Q: The target is a bacterial dinitrogenase iron-molybdenum cofactor biosynthesis domain-containing protein: MKVMIPVNDSRENVCVSFGRAPYFLIHNTETGSSEFAVNSAAEAQGGAGIKAAQLVVDKGADALVTVRCGQNAADVFKAAGVVIYRADGPSAAENLKALSEGKLSVLTSFHAGFHGKA

The starting design is a 93-residue minibinder: SEEERELAGRTEAELAAVLIEVVAAMRELERRERGYTSEQARAGGQAGWDAFTEFYEATERRNMSRVRQVARLSRDPAIRARWQRVWDEDLGD

Predicted starting complex, target first:
Amino acid sequence: MKVMIPVNDSRENVCVSFGRAPYFLIHNTETGSSEFAVNSAAEAQGGAGIKAAQLVVDKGADALVTVRCGQNAADVFKAAGVVIYRADGPSAAENLKALSEGKLSVLTSFHAGFHGKA
Amino acid sequence: SEEERELAGRTEAELAAVLIEVVAAMRELERRERGYTSEQARAGGQAGWDAFTEFYEATERRNMSRVRQVARLSRDPAIRARWQRVWDEDLGD
């Protein structure tokens, strides 16, 4: 399973804003290996969340671990079969451990979109 | 809601100003998070994390509610185009 986590400049801590996080941690649960990708969406003038969601899908993620996610990004993830887990603390490594132990909750509440939904 | 009553008496110009305030508040949250370092995370521990994430989420919810109210209250098509842009580009994640 490929798991992605938005991380801050230290690359060790979960970023609250997934769309504008500077990096994504990419972890393969089968090999135990991790790598980092620069989040090109972070510097976008608009639509950072959608662009970041597309990046996560394009990297072939099976799961995302994040604090929050907007409804538009969530719709992209749902369409691509990406499961969204709620981060439970600042350490990316501890969140990966919690995920492997089945201790993270699936994130089910998202910000409502205005377009066609209001 | 309290936001509905708060904004109900505002002119179109005042409603447009709310959109400017929302963008500025979200840019400040992004700036503060970018400045966050592993040292700050370590020094604050779980309690610091909880406090920051709660503050961030509450501010974002309030601003999203304010944009929704502008969308409901404004009759000016130009204001409608502006709030949609704010939502899609600055709030919609």

Where do they meet?

A: Mostly on target loops, which offer nonpolar surface at V16, V67, P90 and F114, positive charge at R20 and R68, and exposed backbone. All structures and effects here come from comparing computed predictions, not from measurements. Each step edits the reference, meaning the best design so far.

Q: What does W to T at position 49 do?

A: It is predicted to weaken binding. In binder helix 4, W49 lies against target V67, G89 and P90. Threonine is probably too small to cover that patch, though the variant cannot be placed reliably enough to tell.

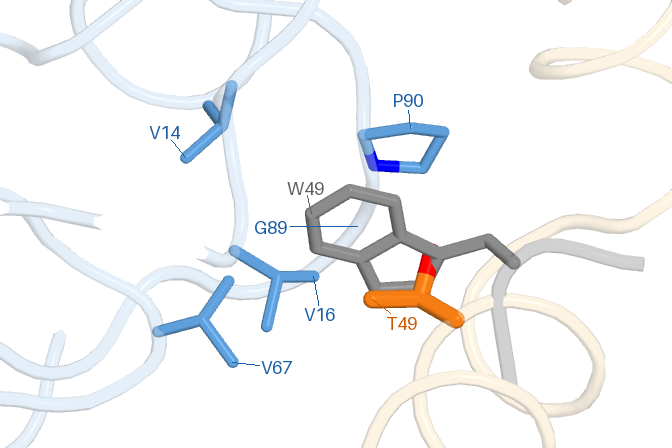
W to T at position 49 near target V67, G89 and P90, with the old side chain gray, the new one orange and target residues blue. In every panel, a dashed line is a polar contact in that particular model; only those that persist from model to model count as bonds in the text.

Q: And E to Q at position 30?

A: The predicted effect is neutral, so the reference stays. This helix 2 residue loses its salt bridge to target R20, and binder T53 leaves target V16. New hydrogen bonds from binder D93 to target S17, F18 and G19 may compensate.

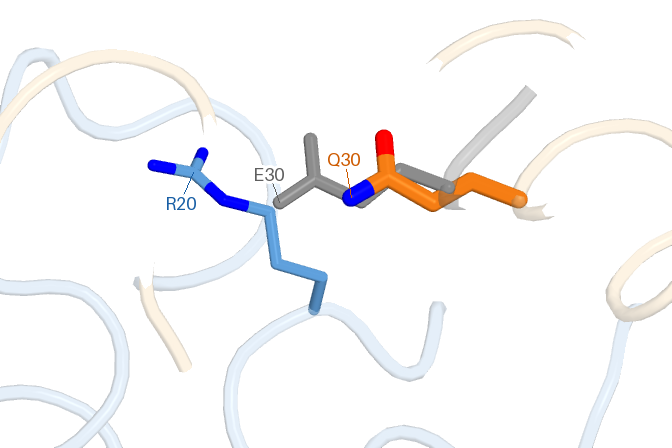
E to Q at position 30, beside target R20.

Q: What about E to T at position 33 with Q to H at position 84?

A: Expected affinity is about the same, and neither edit is kept. In helix 2, threonine still rests on target C15 and V16 but lacks glutamate's hydrogen bonds to the V16 and S17 backbone. In helix 5, histidine only grazes target H115. Gains elsewhere, from binder S38 to target N13 and binder E57 to target R68, may offset this.

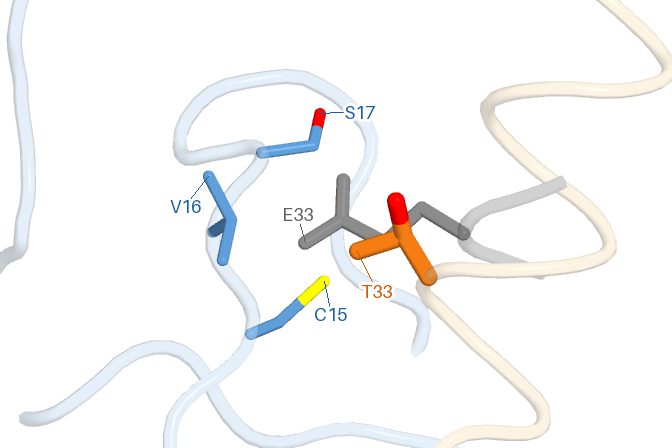
E to T at position 33, with target C15, V16 and S17.

Q: How does E to D at position 33 fare?

A: It comes out ahead in the prediction and becomes the reference. Aspartate retains the contacts with target C15, V16 and S17, while its backbone gains a hydrogen bond to target N8. Binder S38 also bonds to target N13, though binder Q84 leaves target H115. The shorter acid plausibly draws this stretch closer while satisfying the same backbone groups.

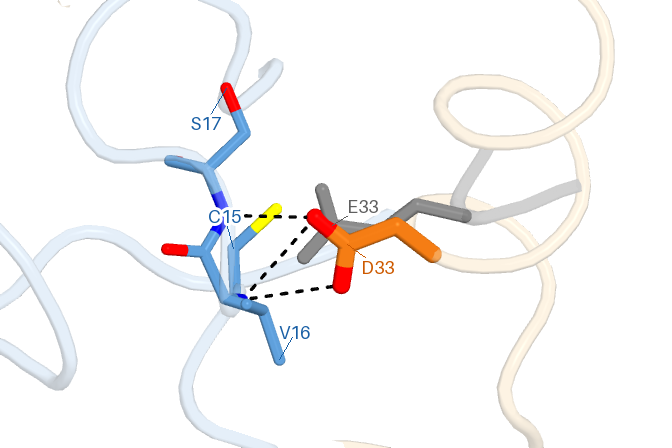
E to D at position 33, with target C15, V16 and S17.

Q: What follows from A to H at position 41 with W to V at position 49?

A: The pair is expected to reduce affinity and is dropped. In helix 3, histidine touches target N13 as well as P90. Valine, however, holds only P90, where tryptophan also spans target V67, A87 and G89. That loss is a likely cause, given the threonine result, but this step does not separate the edits.

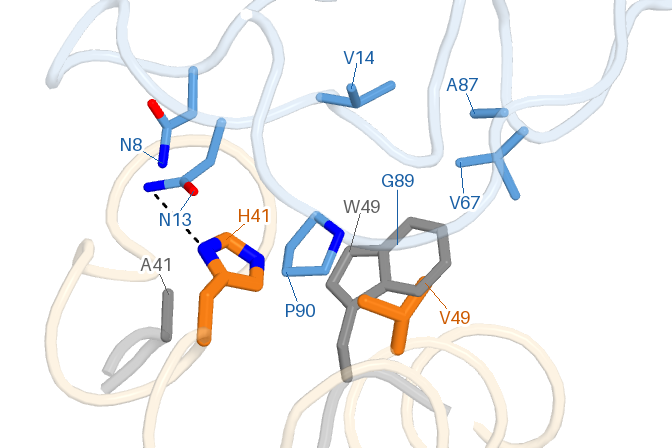
W to V at position 49 and A to H at position 41, near target N13, V67, A87, G89 and P90.

Q: And R to K at position 75 with E to L at position 89?

A: Predicted binding hardly moves, so the reference stands. Loop position 75 has no lasting target contact with either residue. In helix 5, E89 touches target G46 and bonds through its backbone to target R20, whereas leucine merely brushes R20 and Q45. Binder R34 gains packing against target D9.

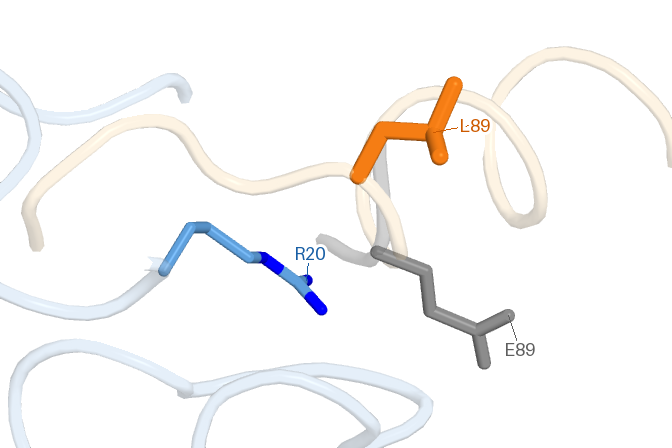
E to L at position 89 near target R20, with the old binder overlaid on the new pose.

Q: What does D to I at position 33 do?

A: The predicted effect is strongly negative, and D33 stays. Isoleucine's branched, nonpolar side chain cannot accept the hydrogen bonds that aspartate takes from the target backbone at V16 and S17. Threonine lacks those bonds at little apparent cost, so poor fit may also matter. With no trustworthy model of this complex, that remains inference.

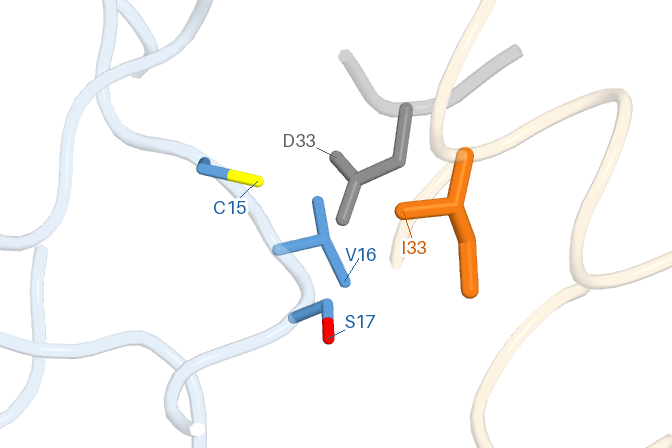
D to I at position 33, beside target C15, V16 and S17.

Q: And D to Y at position 33 with E to Y at position 89?

A: This variant is predicted to bind far more weakly and is set aside. Its placement is too uncertain to read contacts from. A ring may crowd the spot where D33 meets the target backbone, though the edit at 89 could contribute.

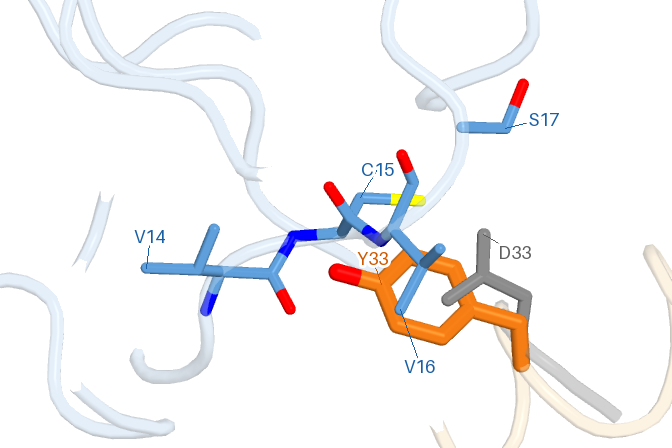
D to Y at position 33 near target V14 through S17, with the variant overlaid on the earlier design's pose.

Q: How about S to K at position 38 with W to Y at position 87?

A: Together they come out behind in the prediction, so neither is kept. In helix 3, lysine trades serine's hydrogen bonds to target E12 and N13 for a salt bridge with E12. In helix 5, tyrosine keeps tryptophan's contact with target F114 and adds bonds to the backbone of A112 through F114. Binder D33 loses its bond to target N8. The losses may outweigh the gains, but neither edit can be singled out.

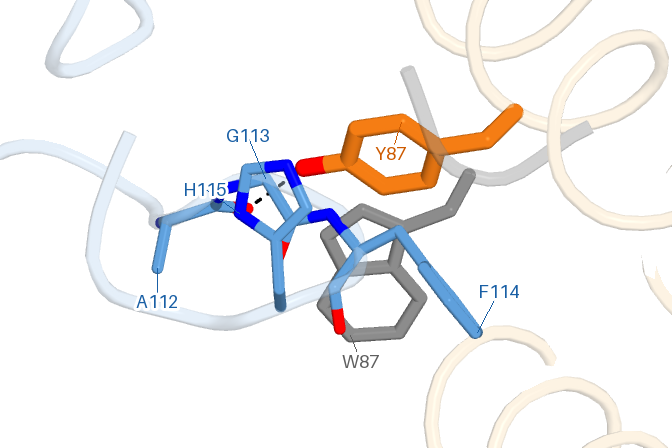
W to Y at position 87, with target A112 through H115.

Q: What happens with D to N at position 93?

A: The prediction is about level, and D93 remains. At the binder's tail, aspartate bonds to the backbone of target G19, while asparagine only skims target G49 and G70 through N72. New packing of binder T53 on target V67 and binder E89 on target Q45 may balance the loss.

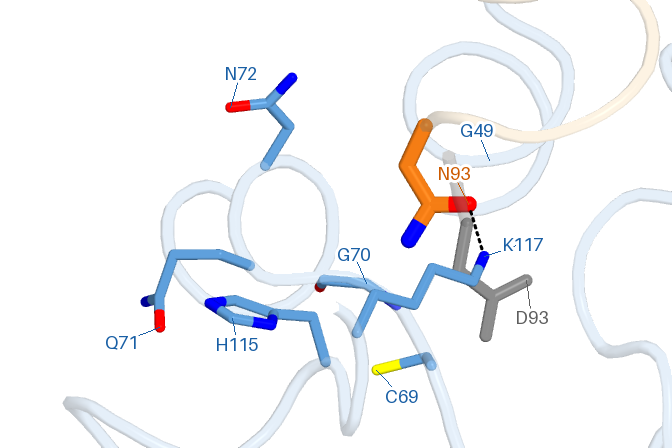
D to N at position 93, near target G49, G70, Q71 and N72.

Q: And R to K at position 34?

A: Affinity is expected to stay much the same, leaving the reference unchanged. In helix 2, lysine gives up arginine's salt bridge to target D9 and its contact with P22. Its backbone still bonds to D9 and now also to target N8, which suggests the main chain does much of the work.

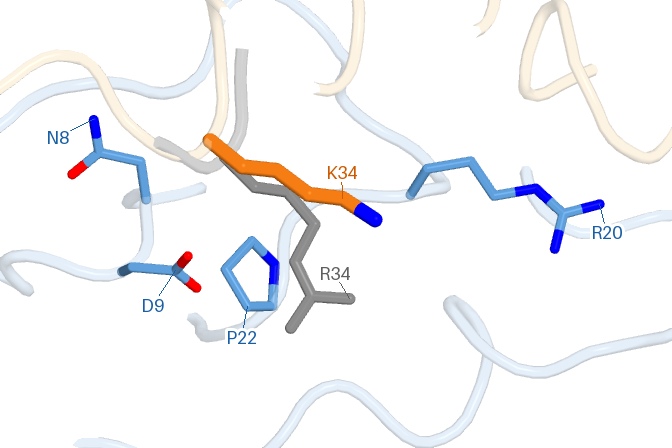
R to K at position 34, with target N8, D9 and P22.

Q: What about E to K at position 89?

A: No clear change in binding is predicted, so E89 stays. The backbone bond to target R20 survives, and packing shifts from target G46 to Q45. Charge at this position seems to matter little.

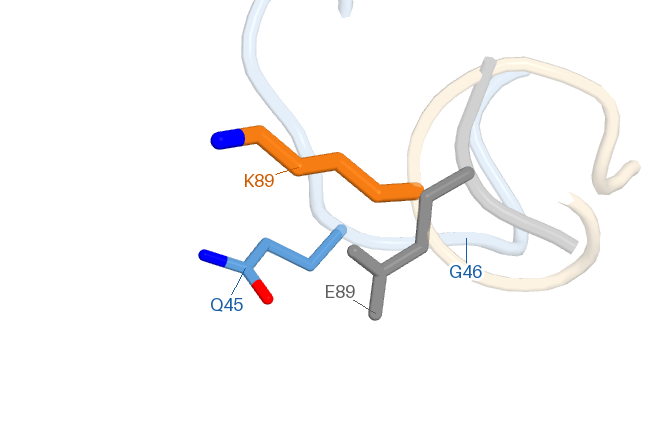
E to K at position 89 near target Q45 and G46, with the old binder overlaid on the new pose.

Q: How do E to D at position 60 and G to D at position 92 fare?

A: They are predicted to strengthen binding, and both enter the reference. In helix 4, the shorter acid preserves the salt bridge to target R68. In the tail, glycine has no stable contact, whereas D92 bonds through its backbone to target R20, and neighbouring D93 gains a bond to target S17. A better seated tail is plausible, but the credit belongs to the pair.

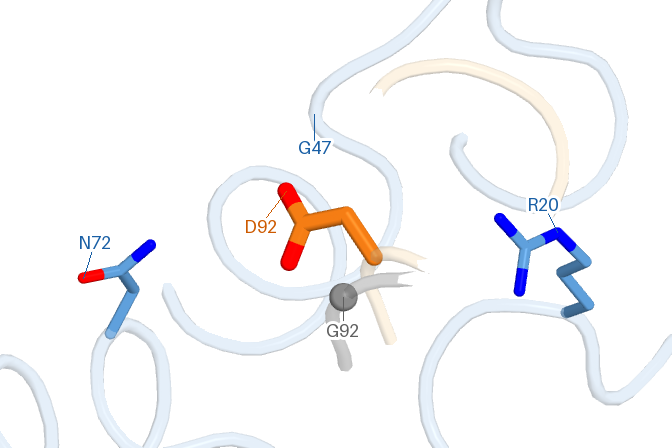
G to D at position 92, with target R20, G47 and N72.

Q: What does E to R at position 30 do?

A: The predicted effect is positive, giving a new reference. By now E30 has no consistent target contact, and arginine puts a positive charge near target R20, which does not explain a gain. The benefit may be indirect, since binder D88 gains a backbone bond with target G46 and binder D92 settles against target G47.

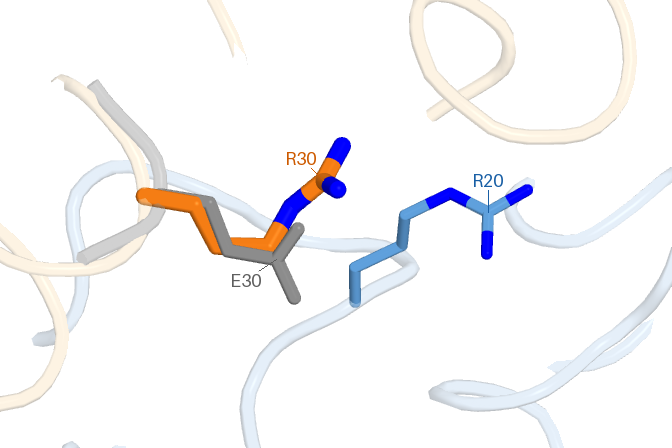
E to R at position 30, beside target R20.

Q: And W to A at position 83?

A: It comes out even in the prediction and is not adopted. Tryptophan in helix 5 leans on target F114, which alanine scarcely reaches. Binder Q84 now meets F114 and binder M64 meets target H111, perhaps making up for this and for hydrogen bonds lost elsewhere.

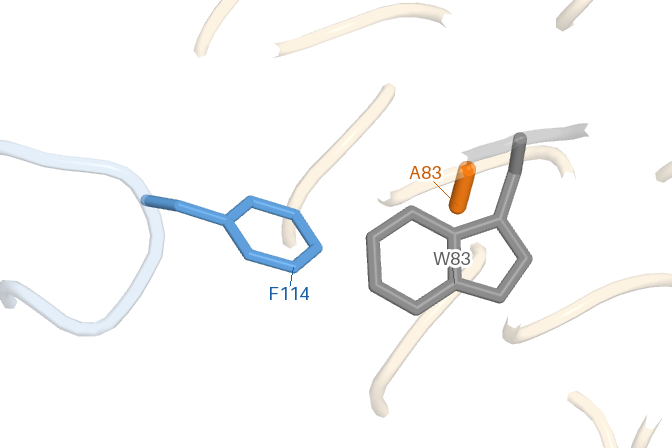
W to A at position 83, beside target F114.

Q: What about M to R at position 64 with W to A at position 83?

A: The combination is expected to enhance affinity and becomes the reference. In helix 4, methionine only grazes target A112, while arginine lies against target H111, despite the like charge of target R68 nearby. A83 again hardly reaches target F114, which binder V67 and Q84 now touch. Since the alanine edit alone is neutral, arginine appears responsible in this background, though the contacts do not fully explain why.

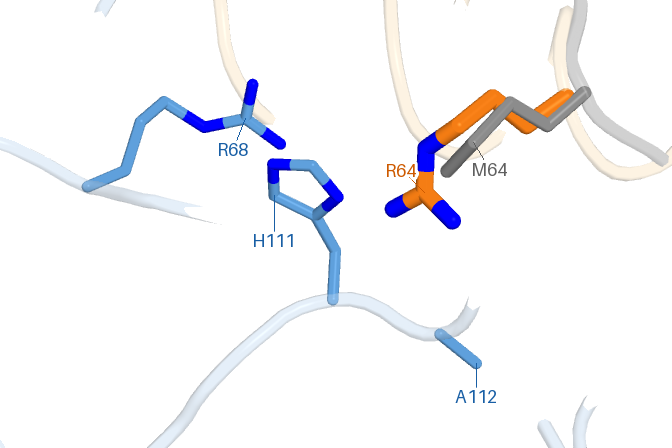
M to R at position 64, with target R68, H111 and A112.

Q: Which design is best overall?

A: The one carrying R30, D33, D60, R64, A83 and D92, predicted to bind far more tightly than the start: SEEERELAGRTEAELAAVLIEVVAAMRELRRRDRGYTSEQARAGGQAGWDAFTEFYEATDRRNRSRVRQVARLSRDPAIRARAQRVWDEDLDD

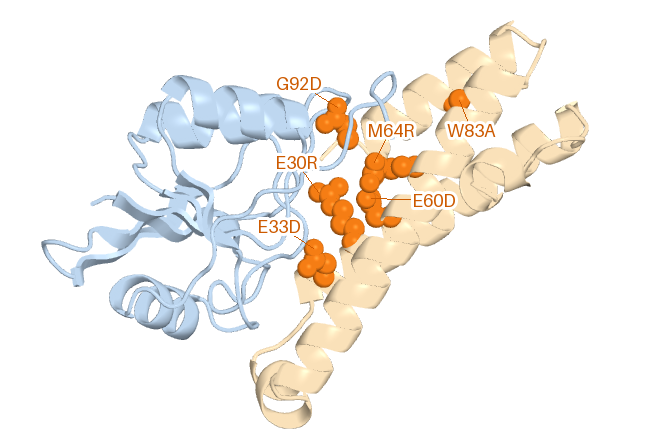
The final complex, with the target pale blue, the binder pale orange and side chains that differ from the start as orange spheres.

Q: What does this target want from a binder?

A: The predictions favor a short acid at binder position 33, facing the target backbone at V16 and S17, and a broad aromatic at 49, covering target V67, G89 and P90. They also favor aspartates at 60 and 92, taken together, which meet target R68 and the backbone of G47 through G49, respectively. Arginines at 30 and 64 are favored despite nearby positive charges, so charge matching alone is a poor guide.

In the final model, binder V67, R68, A71, Q84 and W87 surround target F114, and position 83 can be small. Binder positions 34 and 93 tolerate similar side chains, and 89 tolerates a charge reversal. The predictions argue against bulky nonpolar or aromatic residues at 33, small ones at 49, and lysine at 38 combined with tyrosine at 87.